User: What is the target?

Reply: It is a TfoX/Sxy family protein from Actinomycetota.

User: Here is the target sequence: MTAQTPQEALARRIRRVLAGRQTREVSMFGGLSFMVDESLAVAARRDGSLLVRVDPAERDEVMQRPGAGPALMKSGRAMGDGWLAVAPDAVVDDDAVGFWVDVGLAARPQ

And the starting minibinder, 83 residues long: SVERARRAKQEILDLMERFIPEMPEGNKAAALRKAREMARELEDPRLRQLFLDVALEVVDIPSEDRKRMARMMIDGFFAKLLQ

This is the structural model for those sequences.
């Protein structure tokens, strides 16, 4: 038996939360992105953190939630105001993941 | 300044749209060298660095998703500046 990585555990929670929707999973360096309607909603990062697309107008509000912080590119620089990251310890249950997935889904262009 | 941000965004998007089809496949170092060469077309050092950061992400993305992901990252970078 192989121990589940933090990323794999998070991806399973995301799949449960997204069950019943048409989704596409895209492997990126350092993350597994969940695409809905060909737009990224969230990604499970290798370290178990969650990358979340966010409406910039709501970013400051949702950033107050536990574990939320700036999203970083591989270069180490911030991805900008349309993105945030959630620490692994803050996305260990389906309710927390469900909240952040809803944030990411609401941020998509129509 | 909104107008400057809009022009800057379009400038980097146009360059990325050229880079993606021209980048060497199967050779990350060569693709990044191409990105550095093309980045010189951007006069603003902040735009050059953003272009290179996005290129670093893009070279590891499957070819069919590169344009969409690059646009999403660049859109996200400019999101508040263009409100």
């Amino acid at each position: 038996m192989t121990a589940q990585t933090p990323q794999e555990a998070l991806a399973r929670r995301i799949r449960r939360v997204l069950a019943g929707r048409q989704t596409r999973e895209v492997s990126m360096f350092g993350g597994l992105s969940f695409m809905v309607d060909e737009s990224l909603a969230v990604a499970a990062r290798r370290d178990g953190s969650l990358l979340v697309r966010v409406d910039p107008a709501e970013r400051d509000e949702v950033m107050q939630r536990p574990g939320a912080g700036p999203a970083l590119m591989k270069s180490g620089r911030a991805m900008g105001d349309g993105w945030l990251a959630v620490a692994p310890d803050a996305v260990v249950d389906d309710d927390a993941v469900g909240f952040w997935v809803d944030v990411g889904l609401a941020a998509r262009p129509q | 300044s909104v107008e400057r941000a809009r022009r800057a965004k379009q400038e980097i998007l146009d360059l990325m749209e050229r880079f993606i089809p021209e980048m060497p496949e199967g050779n990350k170092a060569a693709a990044l060298r191409k990105a550095r060469e093309m980045a010189r077309e951007l006069e603003d050092p902040r735009l050059r660095q953003l272009f290179l950061d996005v290129a670093l992400e893009v070279v590891d993305i499957p070819s069919e998703d590169r344009k969409r992901m690059a646009r999403m990252m660049i859109d996200g970078f400019f999101a508040k500046l263009l409100q």

Where is the site?

Reply: It spans the target's strand residues around Arg24, Val26 and Met35 and its loop from Met73 to Gly82, faced mainly by binder helices 3 and 4. All structures and effects here are computed by structure prediction, not measured in an assay. Each step is compared with the parent, the best design so far.

User: Binder Glu57, in helix 3, lies against target Lys74 and hydrogen-bonds to its backbone. Would you expect Glu57Gln to loosen the hold?

Reply: Yes, the predicted hold loosens greatly, and the binder has no reliable placement. Glutamine is similar in size, so the lost charge may be responsible.

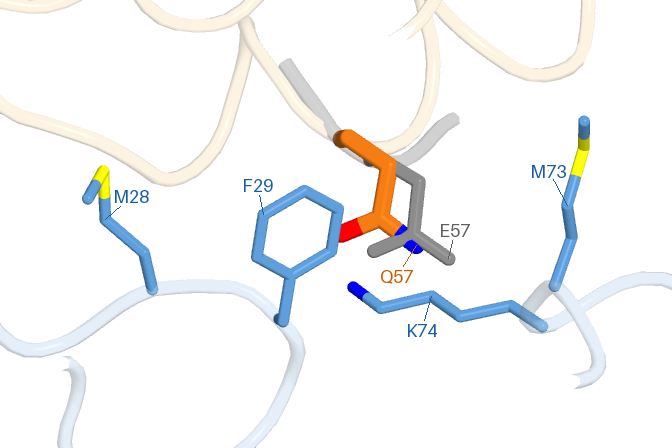
Glu57Gln near target Met73 and Lys74, with the old side chain gray, the new one orange and target residues blue. Each close-up shows one of several predicted models, with close polar atoms joined by dashes; only those that persist from model to model count as bonds in the text.

User: What does Glu57Ser, at that same contact, do to affinity?

Reply: It sharply reduces predicted affinity. Ser57 makes no lasting contact, and binder Pro62 leaves target Val26. Serine is probably too short, as well as uncharged.

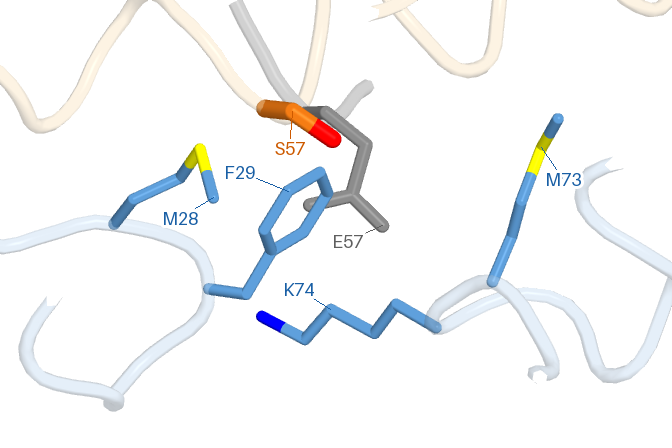
Glu57Ser near target Met73 and Lys74.

User: The binder's own Met73, in helix 4, grazes target Met79 and Trp83. With Met73Glu alone, would binding remain the same?

Reply: No, predicted binding falls steeply, and the pose becomes uncertain. A charge is probably costly among these nonpolar side chains.

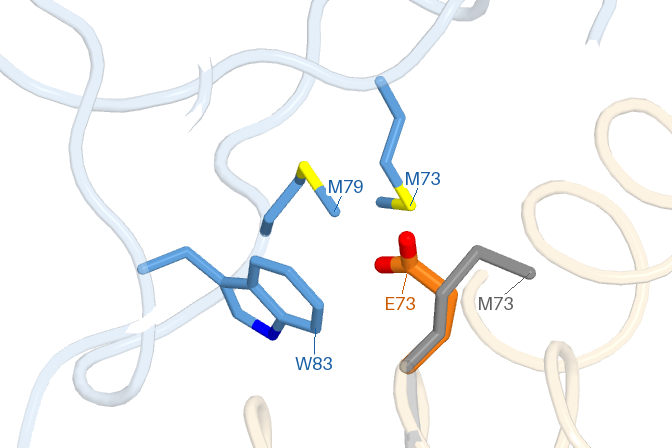
Binder Met73Glu, laid onto the parent's pose, near target Met73, Met79 and Trp83.

User: Binder Asp65, in helix 4, forms a salt bridge with target Arg24, touches Val26 and sits near the like-charged Glu38. Would Asp65Tyr make the complex more or less stable?

Reply: More stable, as modelled, so it joins the parent. Tyr65 hydrogen-bonds to target Arg24 and rests against Val26, Met28 and Met35. It likely gains by covering nonpolar surface and removing the repulsion with Glu38.

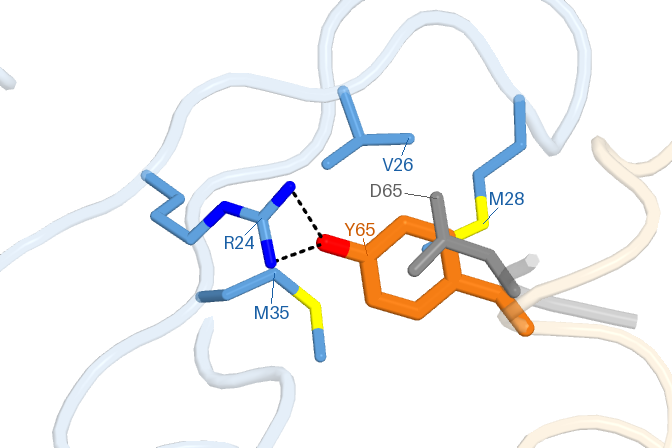
Asp65Tyr with target Arg24, Val26, Met28 and Met35.

User: Binder Asp53, in helix 3, touches target Met73, hydrogen-bonds to Ser75 and pairs with Arg77. Is Asp53Ile enhancing, neutral or detrimental?

Reply: Strongly detrimental to predicted affinity, with no dependable pose. Isoleucine can supply neither the hydrogen bond nor the salt bridge, which probably explains it.

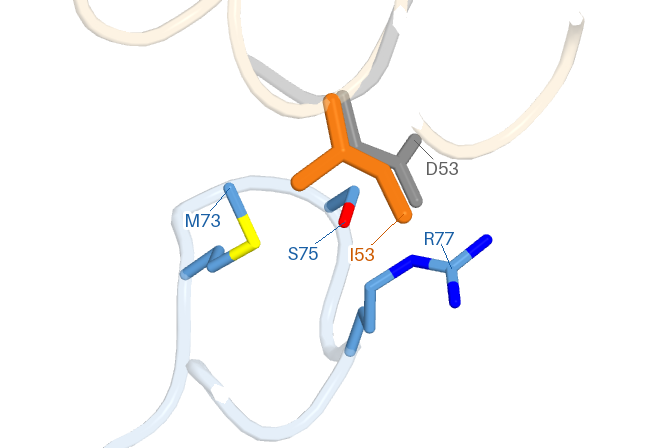
Asp53Ile, laid onto the parent's pose, near target Met73, Ser75 and Arg77.

User: Binder Glu57 now touches target Met73 as well as Lys74. Would you expect Glu57Gly to loosen the hold?

Reply: Yes, the modelled hold is far looser and the placement unclear. Glycine removes the acidic side chain and may also weaken the helix.

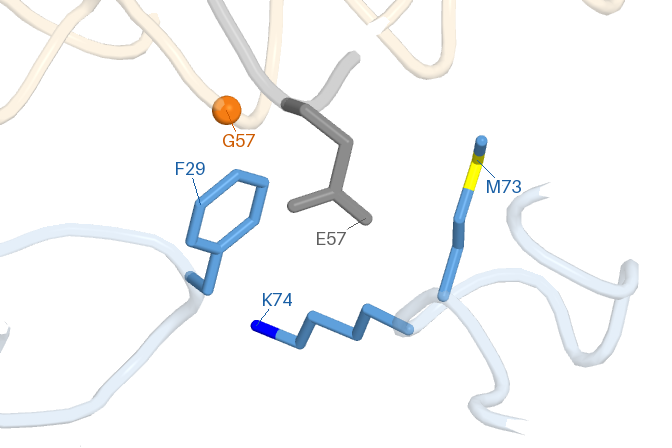
Glu57Gly near target Phe29, Met73 and Lys74.

User: Binder Leu50, in helix 3, leans on target Arg77. What does Leu50Trp do to affinity?

Reply: It raises predicted affinity and is carried forward alongside Tyr65. Trp50 has no consistent target contact, though binder Gln49 regains its contact with target Arg77 while some others fade. The contacts don't explain the gain.

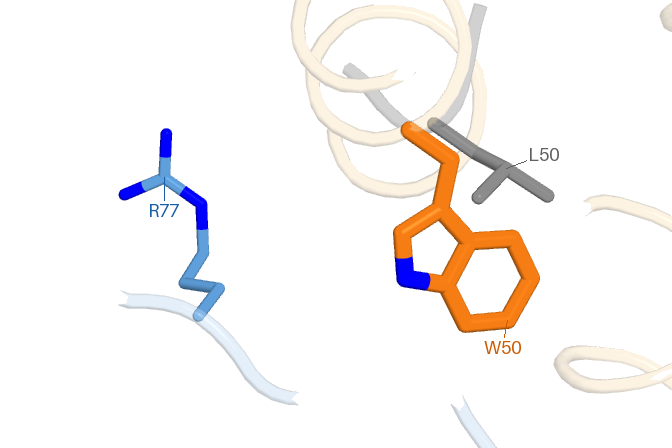
Leu50Trp near target Arg77.

User: Binder Asp60, in helix 3, forms a salt bridge with target Lys74. If Asp60Tyr were the only difference, would binding remain the same?

Reply: No, it is predicted to decrease. Tyr60 still lies against that lysine, but this apparently cannot replace the charge pairing.

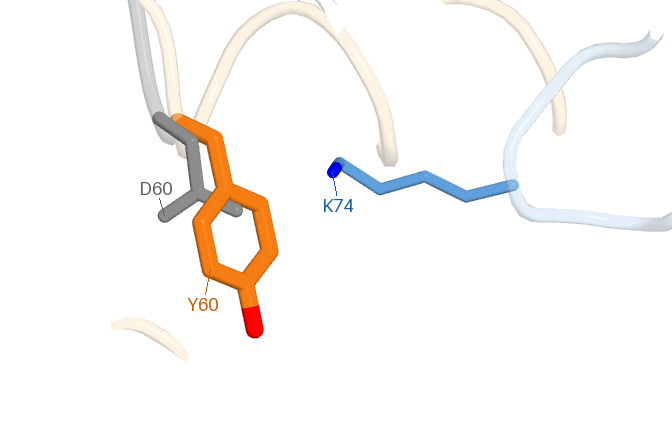
Asp60Tyr with target Lys74.

User: Binder Lys80, in helix 4, rests against target Asp81. Would the complex be more or less stable with Lys80Gln?

Reply: Much less stable, by prediction. Gln80 hydrogen-bonds to target Asp81, but binder Gly76 loses its backbone hydrogen bond to that residue. A positive charge beside the aspartate may matter.

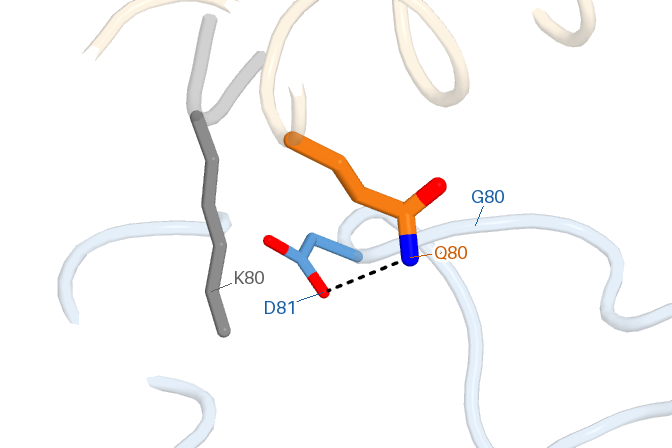
Lys80Gln near target Gly80 and Asp81.

User: How would you classify Lys80Glu, at the same contact with target Asp81?

Reply: Strongly detrimental in the prediction. Glu80 leaves Asp81 and only brushes target Arg77, while binder Ala79 comes off target Pro56. Repulsion between the acids plausibly compounds the loss of the positive charge.

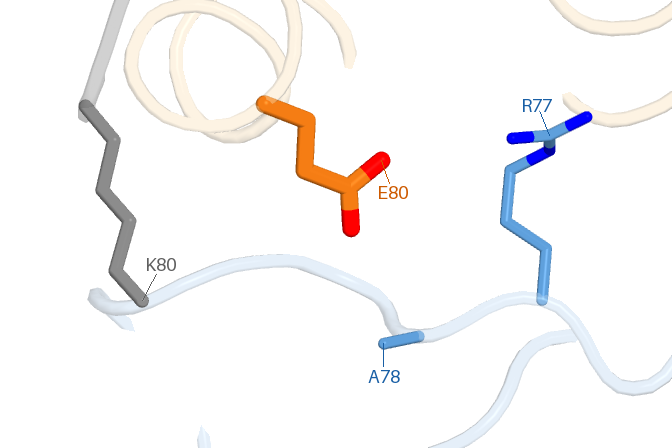
Lys80Glu near target Arg77 and Ala78, with the parent laid onto the new pose.

User: Binder Tyr65 hydrogen-bonds to target Arg24 and covers Val26 and Met35. Would you expect Tyr65Asp to loosen the hold?

Reply: Yes, the computed hold loosens greatly. Asp65 recovers its salt bridge with target Arg24, but loses Met35 and again sits near Glu38. This supports the idea that an uncharged ring suits the patch.

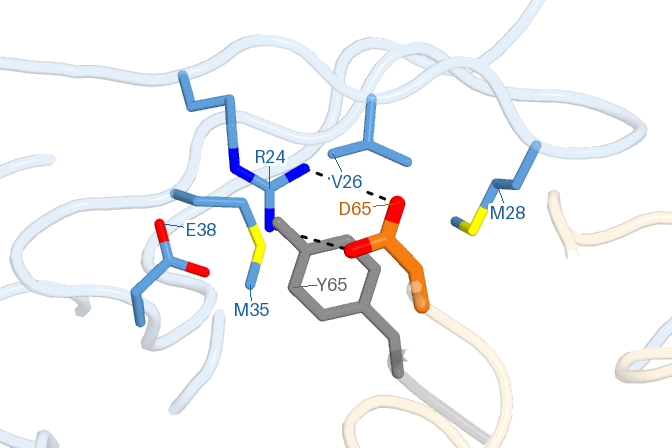
Tyr65Asp with target Arg24, Val26, Met28, Met35 and Glu38.

User: Binder Pro62, in the loop between helices 3 and 4, sits on target Val26. What does Pro62Gln do to affinity?

Reply: It cuts predicted affinity sharply. Gln62 finds no stable partner, binder Ile61 loses target Phe29, and binder Tyr65 loses target Met35. Proline's rigidity may keep those neighbors in position.

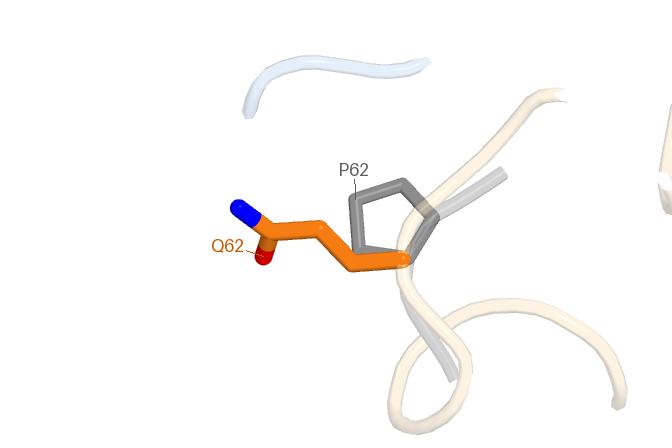
Pro62Gln, with the parent laid onto the new pose and no target residue near enough to draw.

User: Binder Phe77, in helix 4, nestles against target Met73 and Met79. With only Phe77Val changed, would binding remain the same?

Reply: No, predicted binding drops a long way. Val77 only skims target Met79 and Gly80. Although nonpolar, it seems too small to fill the ring's space.

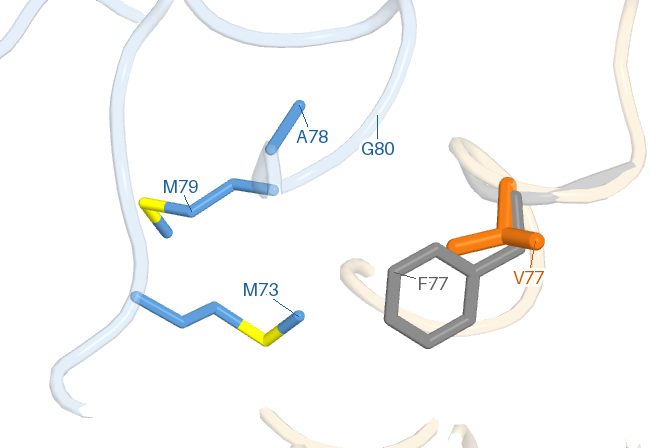
Phe77Val near target Met73, Ala78, Met79 and Gly80.

User: Would Phe77Lys, against those same methionines, make the complex more or less stable?

Reply: Far less stable, as modelled. The binder adopts a different pose, with no persistent contact from Lys77. Lysine has length, but its charged tip presumably suits the methionines poorly.

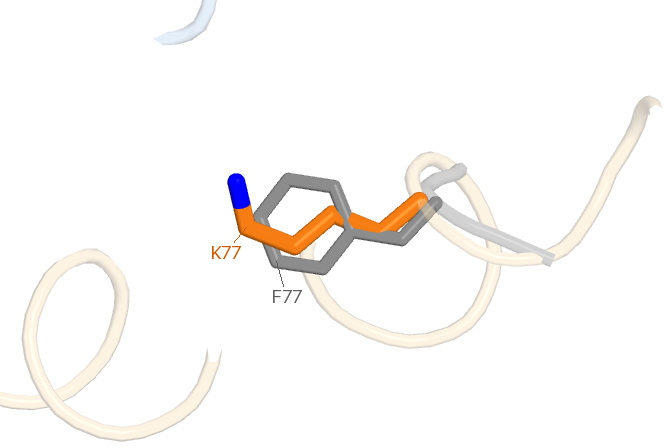
Phe77Lys, with the parent laid onto the new pose and no target residue near enough to draw.

User: Binder Asp53 still touches target Met73 and bonds with Ser75 and Arg77. Is Asp53Gln enhancing, neutral or detrimental?

Reply: Heavily detrimental to computed affinity. Gln53 ends up faintly contacting target Asp37 and Glu38, and binder Glu57 no longer lies against target Lys74. Polarity alone seems insufficient, since glutamine, like isoleucine, lacks the charge to pair with Arg77.

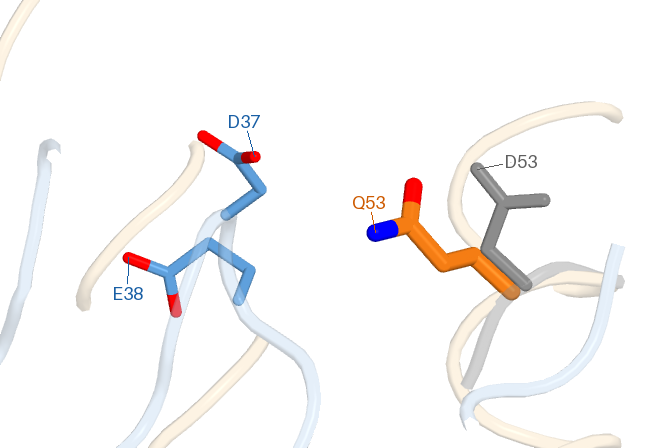
Asp53Gln near target Asp37 and Glu38, with the parent laid onto the new pose.

User: In the parent, Glu57 contacts target Met73 and Lys74 and bonds to the lysine's backbone. Would you expect Glu57Phe to loosen the hold?

Reply: Yes, the predicted hold is much looser, with no trustworthy pose. Small, polar and aromatic replacements all fare badly, suggesting that the carboxylate itself matters.

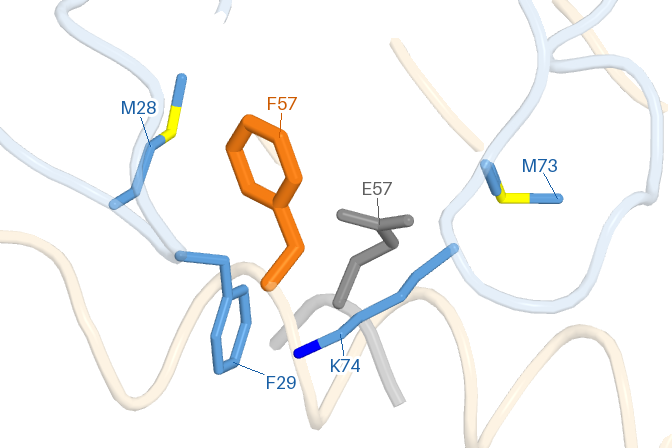
Glu57Phe near target Met28, Phe29, Met73 and Lys74.

User: Binder Leu56, in helix 3, lies alongside target Lys74. What does Leu56Ile do to affinity?

Reply: It leaves predicted affinity about the same, and the parent keeps leucine. Ile56 preserves the contact, probably because either side chain can cover the lysine's hydrocarbon stem.

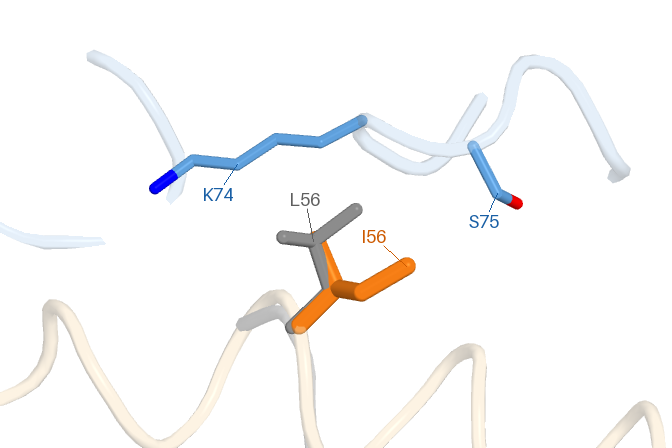
Leu56Ile near target Lys74 and Ser75.

User: Which design is best overall?

Reply: The one carrying Asp65Tyr and Leu50Trp. It is predicted to bind far better than the starting design, with a confidently modelled interface.

Its sequence is: SVERARRAKQEILDLMERFIPEMPEGNKAAALRKAREMARELEDPRLRQWFLDVALEVVDIPSEYRKRMARMMIDGFFAKLLQ

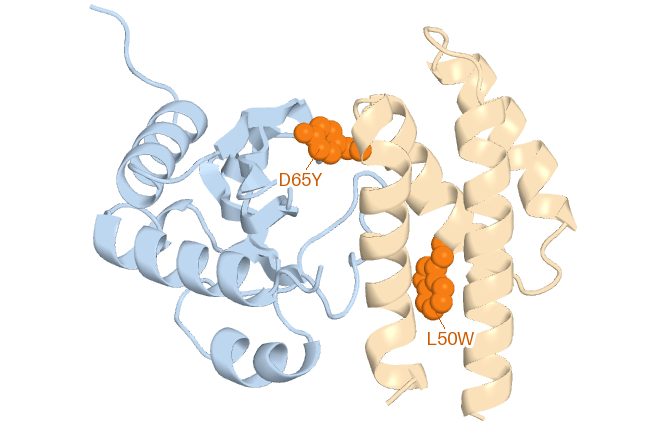
The final complex, with the target pale blue, the binder pale orange and the side chains that differ from the start as orange spheres.

User: What does this target want from a binder?

Reply: The predictions favor acidic side chains on binder helix 3, facing the target's loop: Asp53 for Ser75 and Arg77, Glu57 for the Lys74 backbone, and Asp60 for the Lys74 charge. Binder position 56 accepts leucine or isoleucine, and tryptophan is preferred to leucine at 50, for unclear reasons.

Further along the binder, they favor nonpolar coverage: Pro62 on target Val26, Tyr65 across target Val26 and Met35 with a hydrogen bond to Arg24, Met73 against target Phe29 and Met79, and Phe77 against target Met73 and Met79. Binder Lys80 is favored beside target Asp81.

They argue against neutralizing those three acids, replacing Pro62 with glutamine, shrinking Phe77, putting charge at binder positions 65, 73 or 77, or giving up the positive charge at 80.